The target is the EIIA component of the ascorbate-specific phosphotransferase system of Lactobacillales. Its site spans helices and loops, with a hydrophobic patch bordered by charged residues, and a 92-residue minibinder lays its first helix across it.

Target sequence: MAQLEMLRYLHDHDLVRISDRQPENWEEAIRISCENLIDKGIINETYREEVVAAVHNYGPYIVIVPGVAMPHSTDKSSGVFGTAISFTKFKEKIYFEAGNEEKQATLFFTLAAKNPDEHMTNIANLSDLLMTDGVIEALDKITTISDFESLLQT

Starting binder: SPDGLTPLEREARKETYPDIALFARIRVKYTAKRVKKHPEKKGDAIASLEAAIETLENQLRDPKSYSFPKQRESFRKVLREAEDLLEKVKRM

All structures and binding outcomes here are computed estimates, and none has been measured. Every replacement is made in the binder, on the best design so far.

## Variant 1

Q: Binder R34, in helix 1, forms a salt bridge with target E102. Does R to Y at position 34 retain, exceed or fall short of the starting design's predicted binding?

A: It falls short. Y34 finds no lasting partner, and binder R27 loses its hydrogen bonds to the target backbone at V63 and I64. New contacts from binder R13 apparently do not compensate.

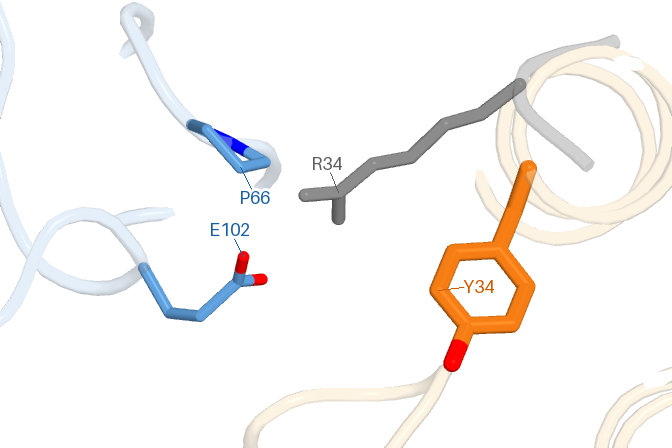
R to Y at position 34, with the old side chain gray, the new one orange, and target P66 and E102 blue. Dashes in these pictures mark polar contacts in a single prediction; a bond that most other predictions lack is treated as absent in the text.

## Variant 2

Q: Binder E15, in helix 1, forms a salt bridge with target K76. True or false: E to W at position 15 weakens predicted binding.

A: True. W15 makes no stable contact, the binder shifts, and its R27 loses the bond to target I64. Giving up a charge pair for nothing in return probably hurts.

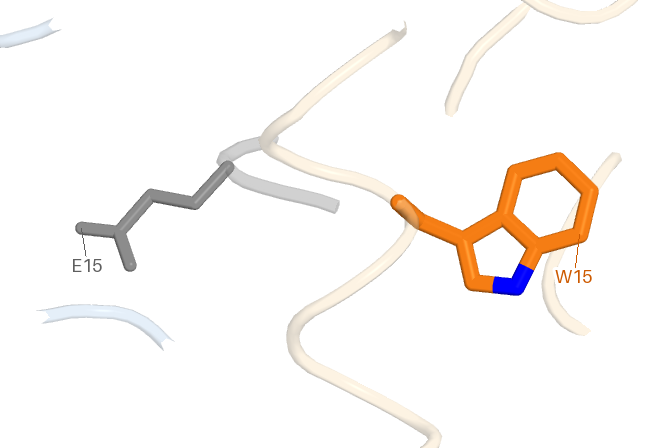
E to W at position 15, with the old binder overlaid on the new pose.

## Variant 3

Q: Does E to G at position 15, removing the side chain paired with target K76, affect predicted binding at all?

A: Yes, it weakens it. G15 has no steady partner. The binder shifts, its R25 pairs with target D128, and its R27 loses the bond to target V63. Glycine may also loosen the helix.

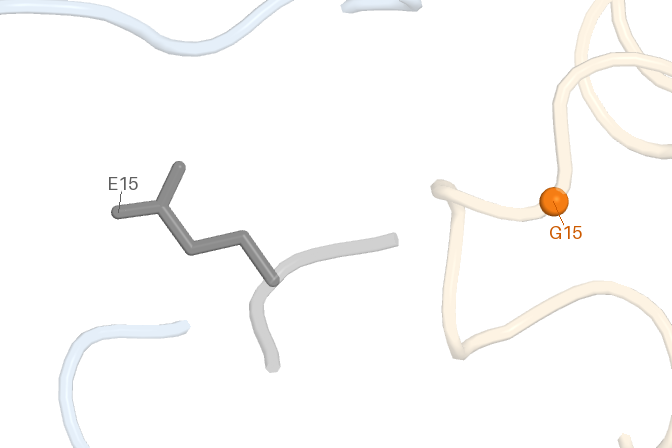
E to G at position 15, with the old binder overlaid on the new pose.

## Variant 4

Q: This variant combines L to F at position 8, F to P at 23 and I to Y at 26. L8 has no regular contact, F23 rests against target I64, M70, H72 and L111, and I26 meets target I64 and S127. Is affinity gained or lost?

A: Predicted affinity falls sharply, and the binder cannot be placed reliably. Proline may disrupt helix 1 and tyrosine may crowd the patch, but their effects cannot be separated.

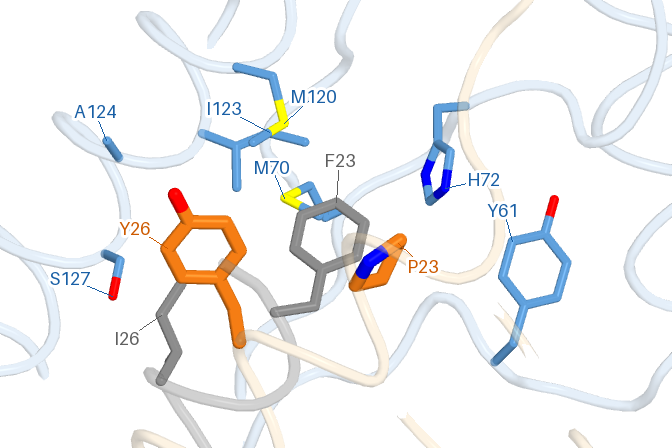
F to P at position 23 and I to Y at 26, with target M70, H72 and S127.

## Variant 5

Q: Binder F23 covers the hydrophobic patch, R27 bonds to the target backbone, and R34 pairs with target E102. Where does a variant with F to Y at position 23, R to N at 27 and R to A at 34 land?

A: Below the starting design in predicted binding. Y23 still meets target I64 and M70 and hydrogen-bonds to H72, but binder N27 and A34 disengage, probably lacking arginine's reach and charge.

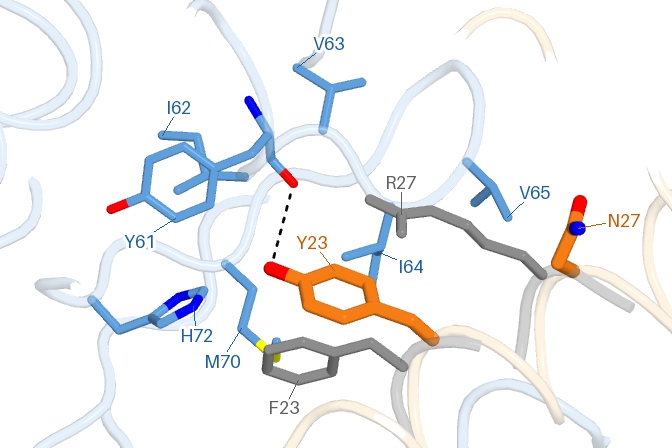
F to Y at position 23 and R to N at 27, with target V63, I64, M70 and H72.

## Variant 6

Q: Binder I26 and R27 both touch target I64, while K29 lies against target M131. Is binding retained with I to S at position 26, R to M at 27 and K to W at 29?

A: No, predicted binding falls far short, and no trustworthy pose emerges. Losing hydrophobic bulk and hydrogen-bond donors together is a plausible cause.

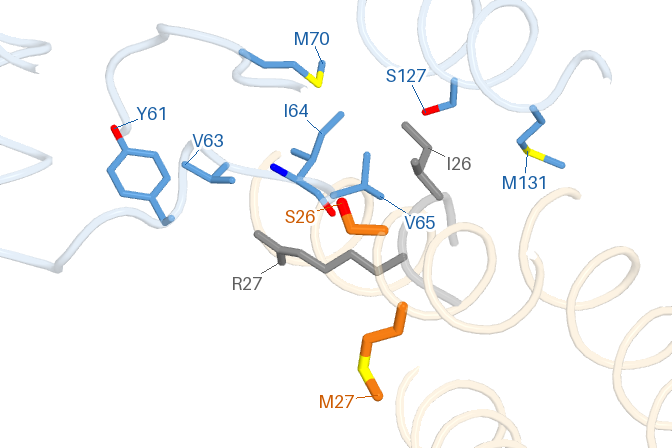
I to S at position 26 and R to M at 27, with target V63, I64 and S127.

## Variant 7

Q: Binder E15 pairs with target K76, whereas A51 (helix 2) and K90 (helix 4) lack steady partners. True or false: combining E to Q at position 15, A to V at 51 and K to R at 90 loosens binding.

A: False; predicted binding is far tighter, and all three replacements carry forward. V51 nestles against target E102 and K103, while binder Q15 and R90 hold no lasting contact. The binder shifts, bringing its P18 and I20 onto target Y58. The added packing may outweigh the salt bridges lost at positions 15 and 34, though no replacement can be credited alone.

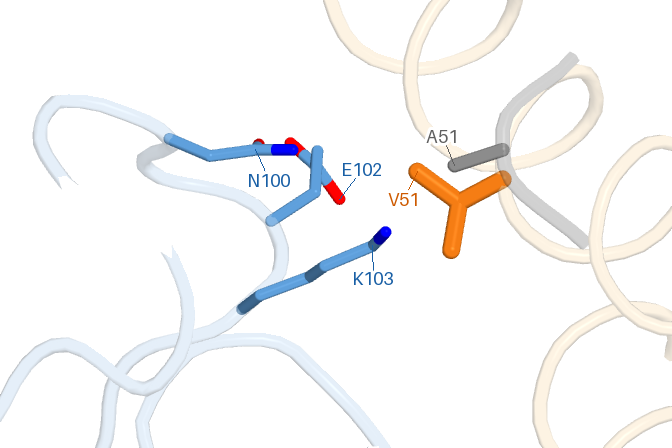
A to V at position 51 near target N100, E102 and K103, with the old binder overlaid on the new pose.

## Variant 8

Q: Binder G43 (helix 2), E81 and E83 (helix 4) make no consistent target contact. Do G to Q at position 43, E to M at 81 and E to Q at 83 do anything?

A: Yes, they strengthen predicted binding and are kept. The new residues also lack target partners, so contacts do not explain the gain.

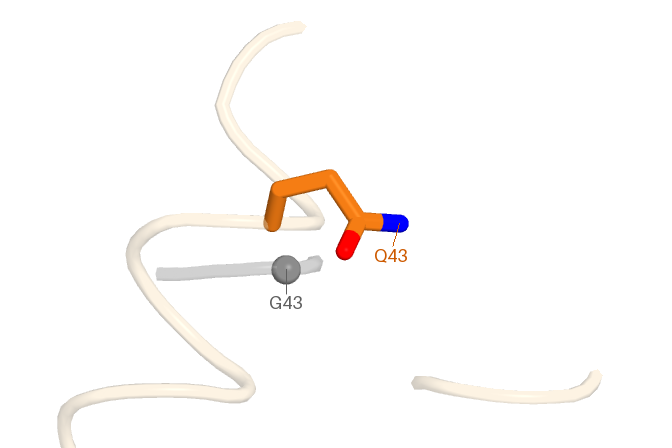
G to Q at position 43, with no target residue close enough to show.

## Variant 9

Q: Binder Q15 grazes target K76, I26 meets target I64 and S127, and K29 brushes target M131. Is affinity gained or lost with Q to F at position 15, I to L at 26 and K to R at 29?

A: Much predicted affinity is lost. F15 has no stable partner, R29 still only brushes target M131, and L26 keeps target S127 but loses I64. Leucine's different branching may fit less well, though the other replacements could contribute.

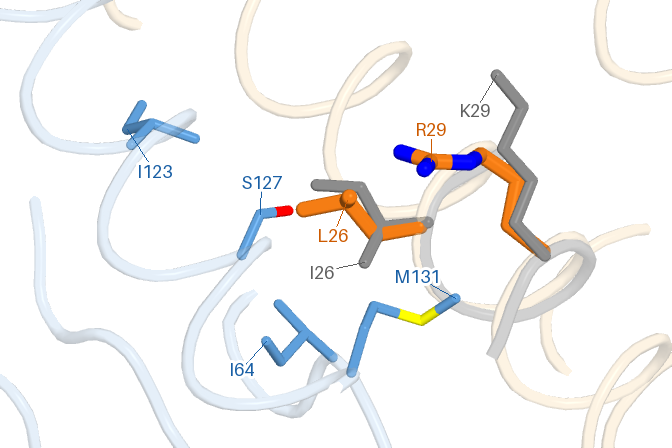
I to L at position 26 and K to R at 29, with target I64, S127 and M131.

## Variant 10

Q: Binder Q15 grazes target K76, K33 hydrogen-bonds to target M131's backbone, and A47 touches target E102. Where do Q to W at position 15, K to E at 33 and A to R at 47 leave predicted binding?

A: Far below the best design so far. The binder sits differently, with W15 skimming target Y61 and R47 unengaged. Binder E33 lies near target D133, suggesting repulsion between negative charges.

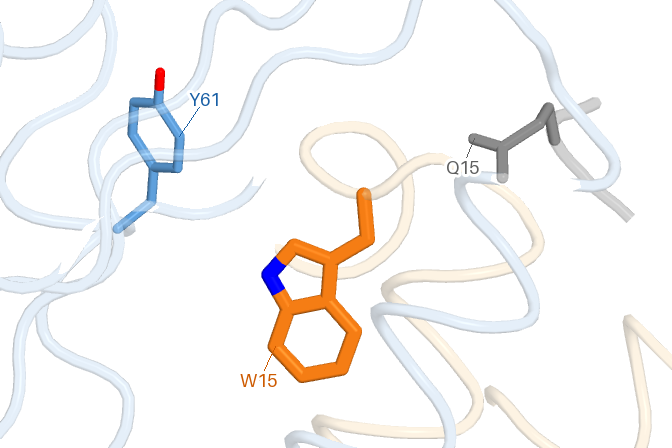
Q to W at position 15 near target Y61, with the old binder overlaid on the new pose.

## Variant 11

Q: Binder F23 now sits among target Y61, I62, I64, M70, H72 and I123; K37 pairs with target D133; Q59 grazes target Y58. Is binding retained with F to D at position 23, K to Q at 37 and Q to F at 59?

A: No, predicted binding falls far short, and the pose is uncertain. A charged aspartate probably suits the hydrophobic patch poorly, and glutamine cannot keep the salt bridge.

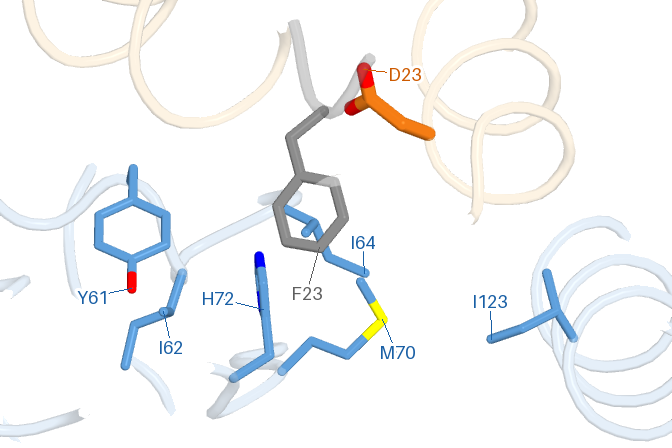
F to D at position 23, with target Y61, I64, M70 and I123.

## Variant 12

Q: Binder R27 hydrogen-bonds to the backbone of target V63 and E102, and forms a salt bridge with E102. True or false: R to M at position 27 loosens predicted binding.

A: True, greatly. The binder adopts another pose, with M27 just brushing target I64. This lone replacement suggests that arginine's charge and hydrogen bonds position the helix, as methionine supplies neither.

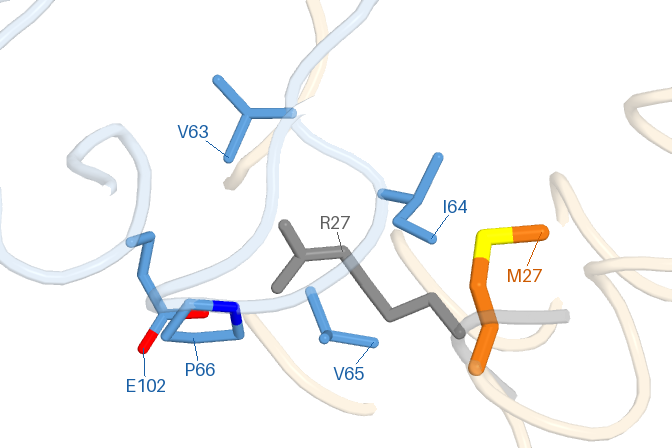
R to M at position 27, with target V63, I64 and E102.

## Variant 13

Q: Binder I20 touches target Y58 and Y61, F23 fills the patch, and K29 grazes target M131. Do I to V at position 20, F to I at 23 and K to I at 29 matter?

A: Yes, they greatly weaken predicted binding. In a shifted pose, I29 meets target M131, but V20 disengages and I23 keeps only target I64. The smaller side chains probably cannot cover this surface.

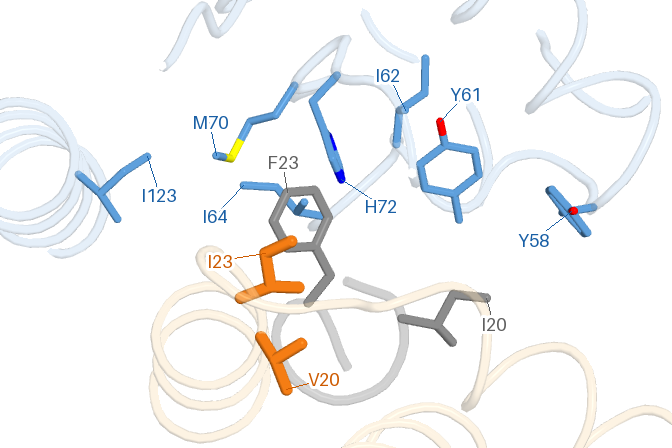
F to I at position 23 and I to V at 20, with target Y58, Y61, I64 and M70.

## Variant 14

Q: Binder E73, in helix 4, has no lasting target contact. Does E to R at position 73 gain or lose affinity?

A: It gains predicted affinity and is kept. R73 is also unengaged, but binder R13 and T16 now meet target Y58, and Q15 hydrogen-bonds to target D75, while binder P18 leaves target Y58 and Y61. The effect seems indirect, perhaps through overall charge.

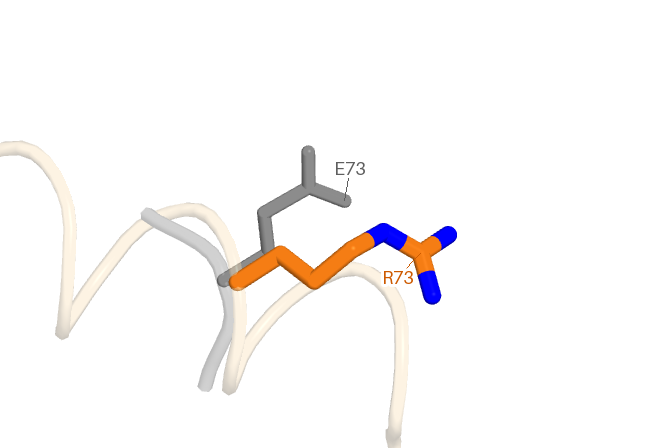
E to R at position 73, with no target residue close enough to show.

## Variant 15

Q: Binder D19 hydrogen-bonds to target H72 and H119, K37 pairs with target D133, and V51 meets target E102 and K103. Where do D to Y at position 19, K to R at 37 and V to H at 51 leave predicted binding?

A: On par with the best design so far, so they are not kept. R37 and H51 retain the same partners. Y19 lies against target H72, H119, M120 and I123, and this packing may offset the lost hydrogen bonds.

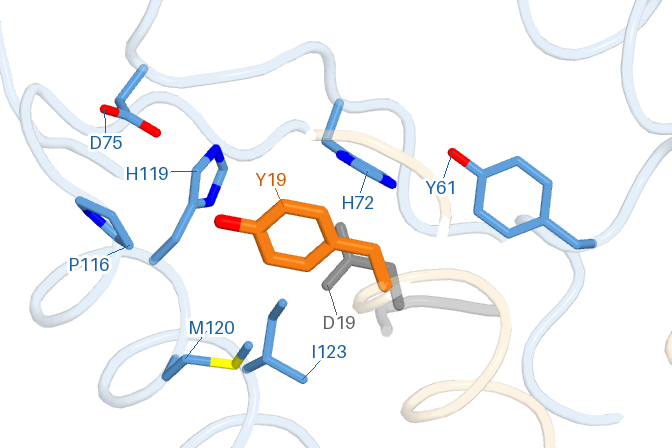
D to Y at position 19, with target H72, H119, M120 and I123.

## Variant 16

Q: Binder E11 touches target K76, I26 meets target I64 and S127, and S48 hydrogen-bonds to target E102. Is binding retained with E to A at position 11, I to L at 26 and S to K at 48?

A: No, predicted binding falls far short. The binder shifts: A11 skims target Y58, K48 forms a salt bridge with target E102, and L26 moves to target V65, L130 and M131. Leucine again loses target I64, suggesting a poorer fit, but it is never tested alone.

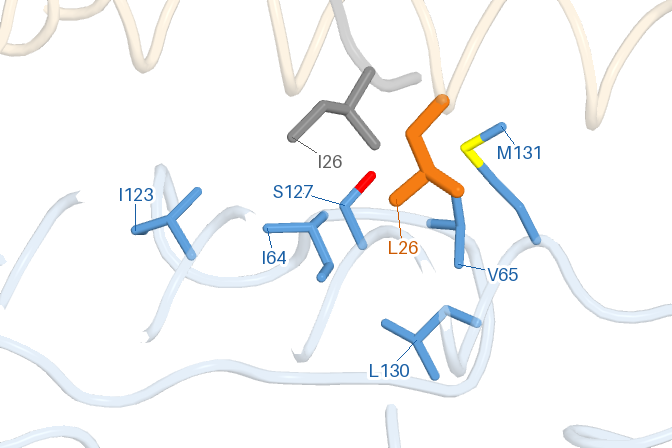
I to L at position 26 near target I64, V65, L130 and M131, with the old binder overlaid on the new pose.

## What the target wants

The overall best is variant 14, predicted to bind far better than the start. It carries E to Q at positions 15 and 83, G to Q at 43, A to V at 51, E to R at 73, E to M at 81 and K to R at 90.

Final binder: SPDGLTPLEREARKQTYPDIALFARIRVKYTAKRVKKHPEKKQDAIASLEVAIETLENQLRDPKSYSFPKQRRSFRKVLRMAQDLLEKVRRM

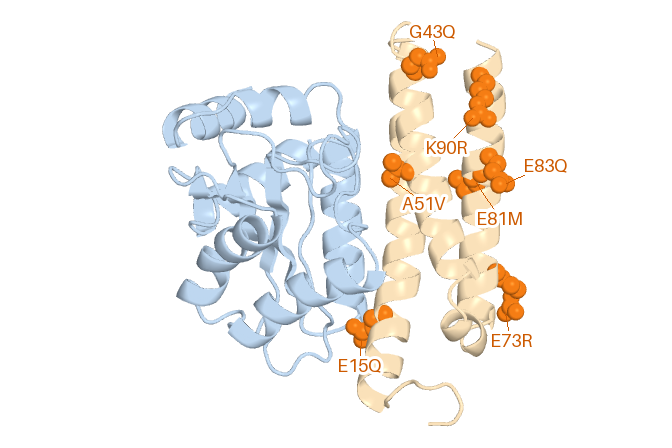
The final complex, with the target pale blue, the binder pale orange and the changed side chains as orange spheres.

The predictions favor a hydrophobic face on binder helix 1: a large aromatic at position 23, and isoleucines at 20 and 26 against target Y58, Y61 and I64. Binder L22 and Y30 extend this face but are untested. The clearest evidence supports arginine at 27, bonding to the target backbone and E102.

At the edge, the favored design keeps positive side chains at 33, 34 and 37, facing target D133 and E137. Helix 2 adds compact residues at 47, 48 and 51 beside target E102. Tyrosine at 19 and histidine at 51 appear tolerated in combination. Every retained step also removes negative charge from the binder, which may help.

The predictions disfavor methionine at 27, tyrosine at 34, and tryptophan or glycine at 15. Less certainly, since these come with other replacements, they disfavor proline, aspartate or isoleucine at 23, replacing isoleucine at 26, and an acid at 33.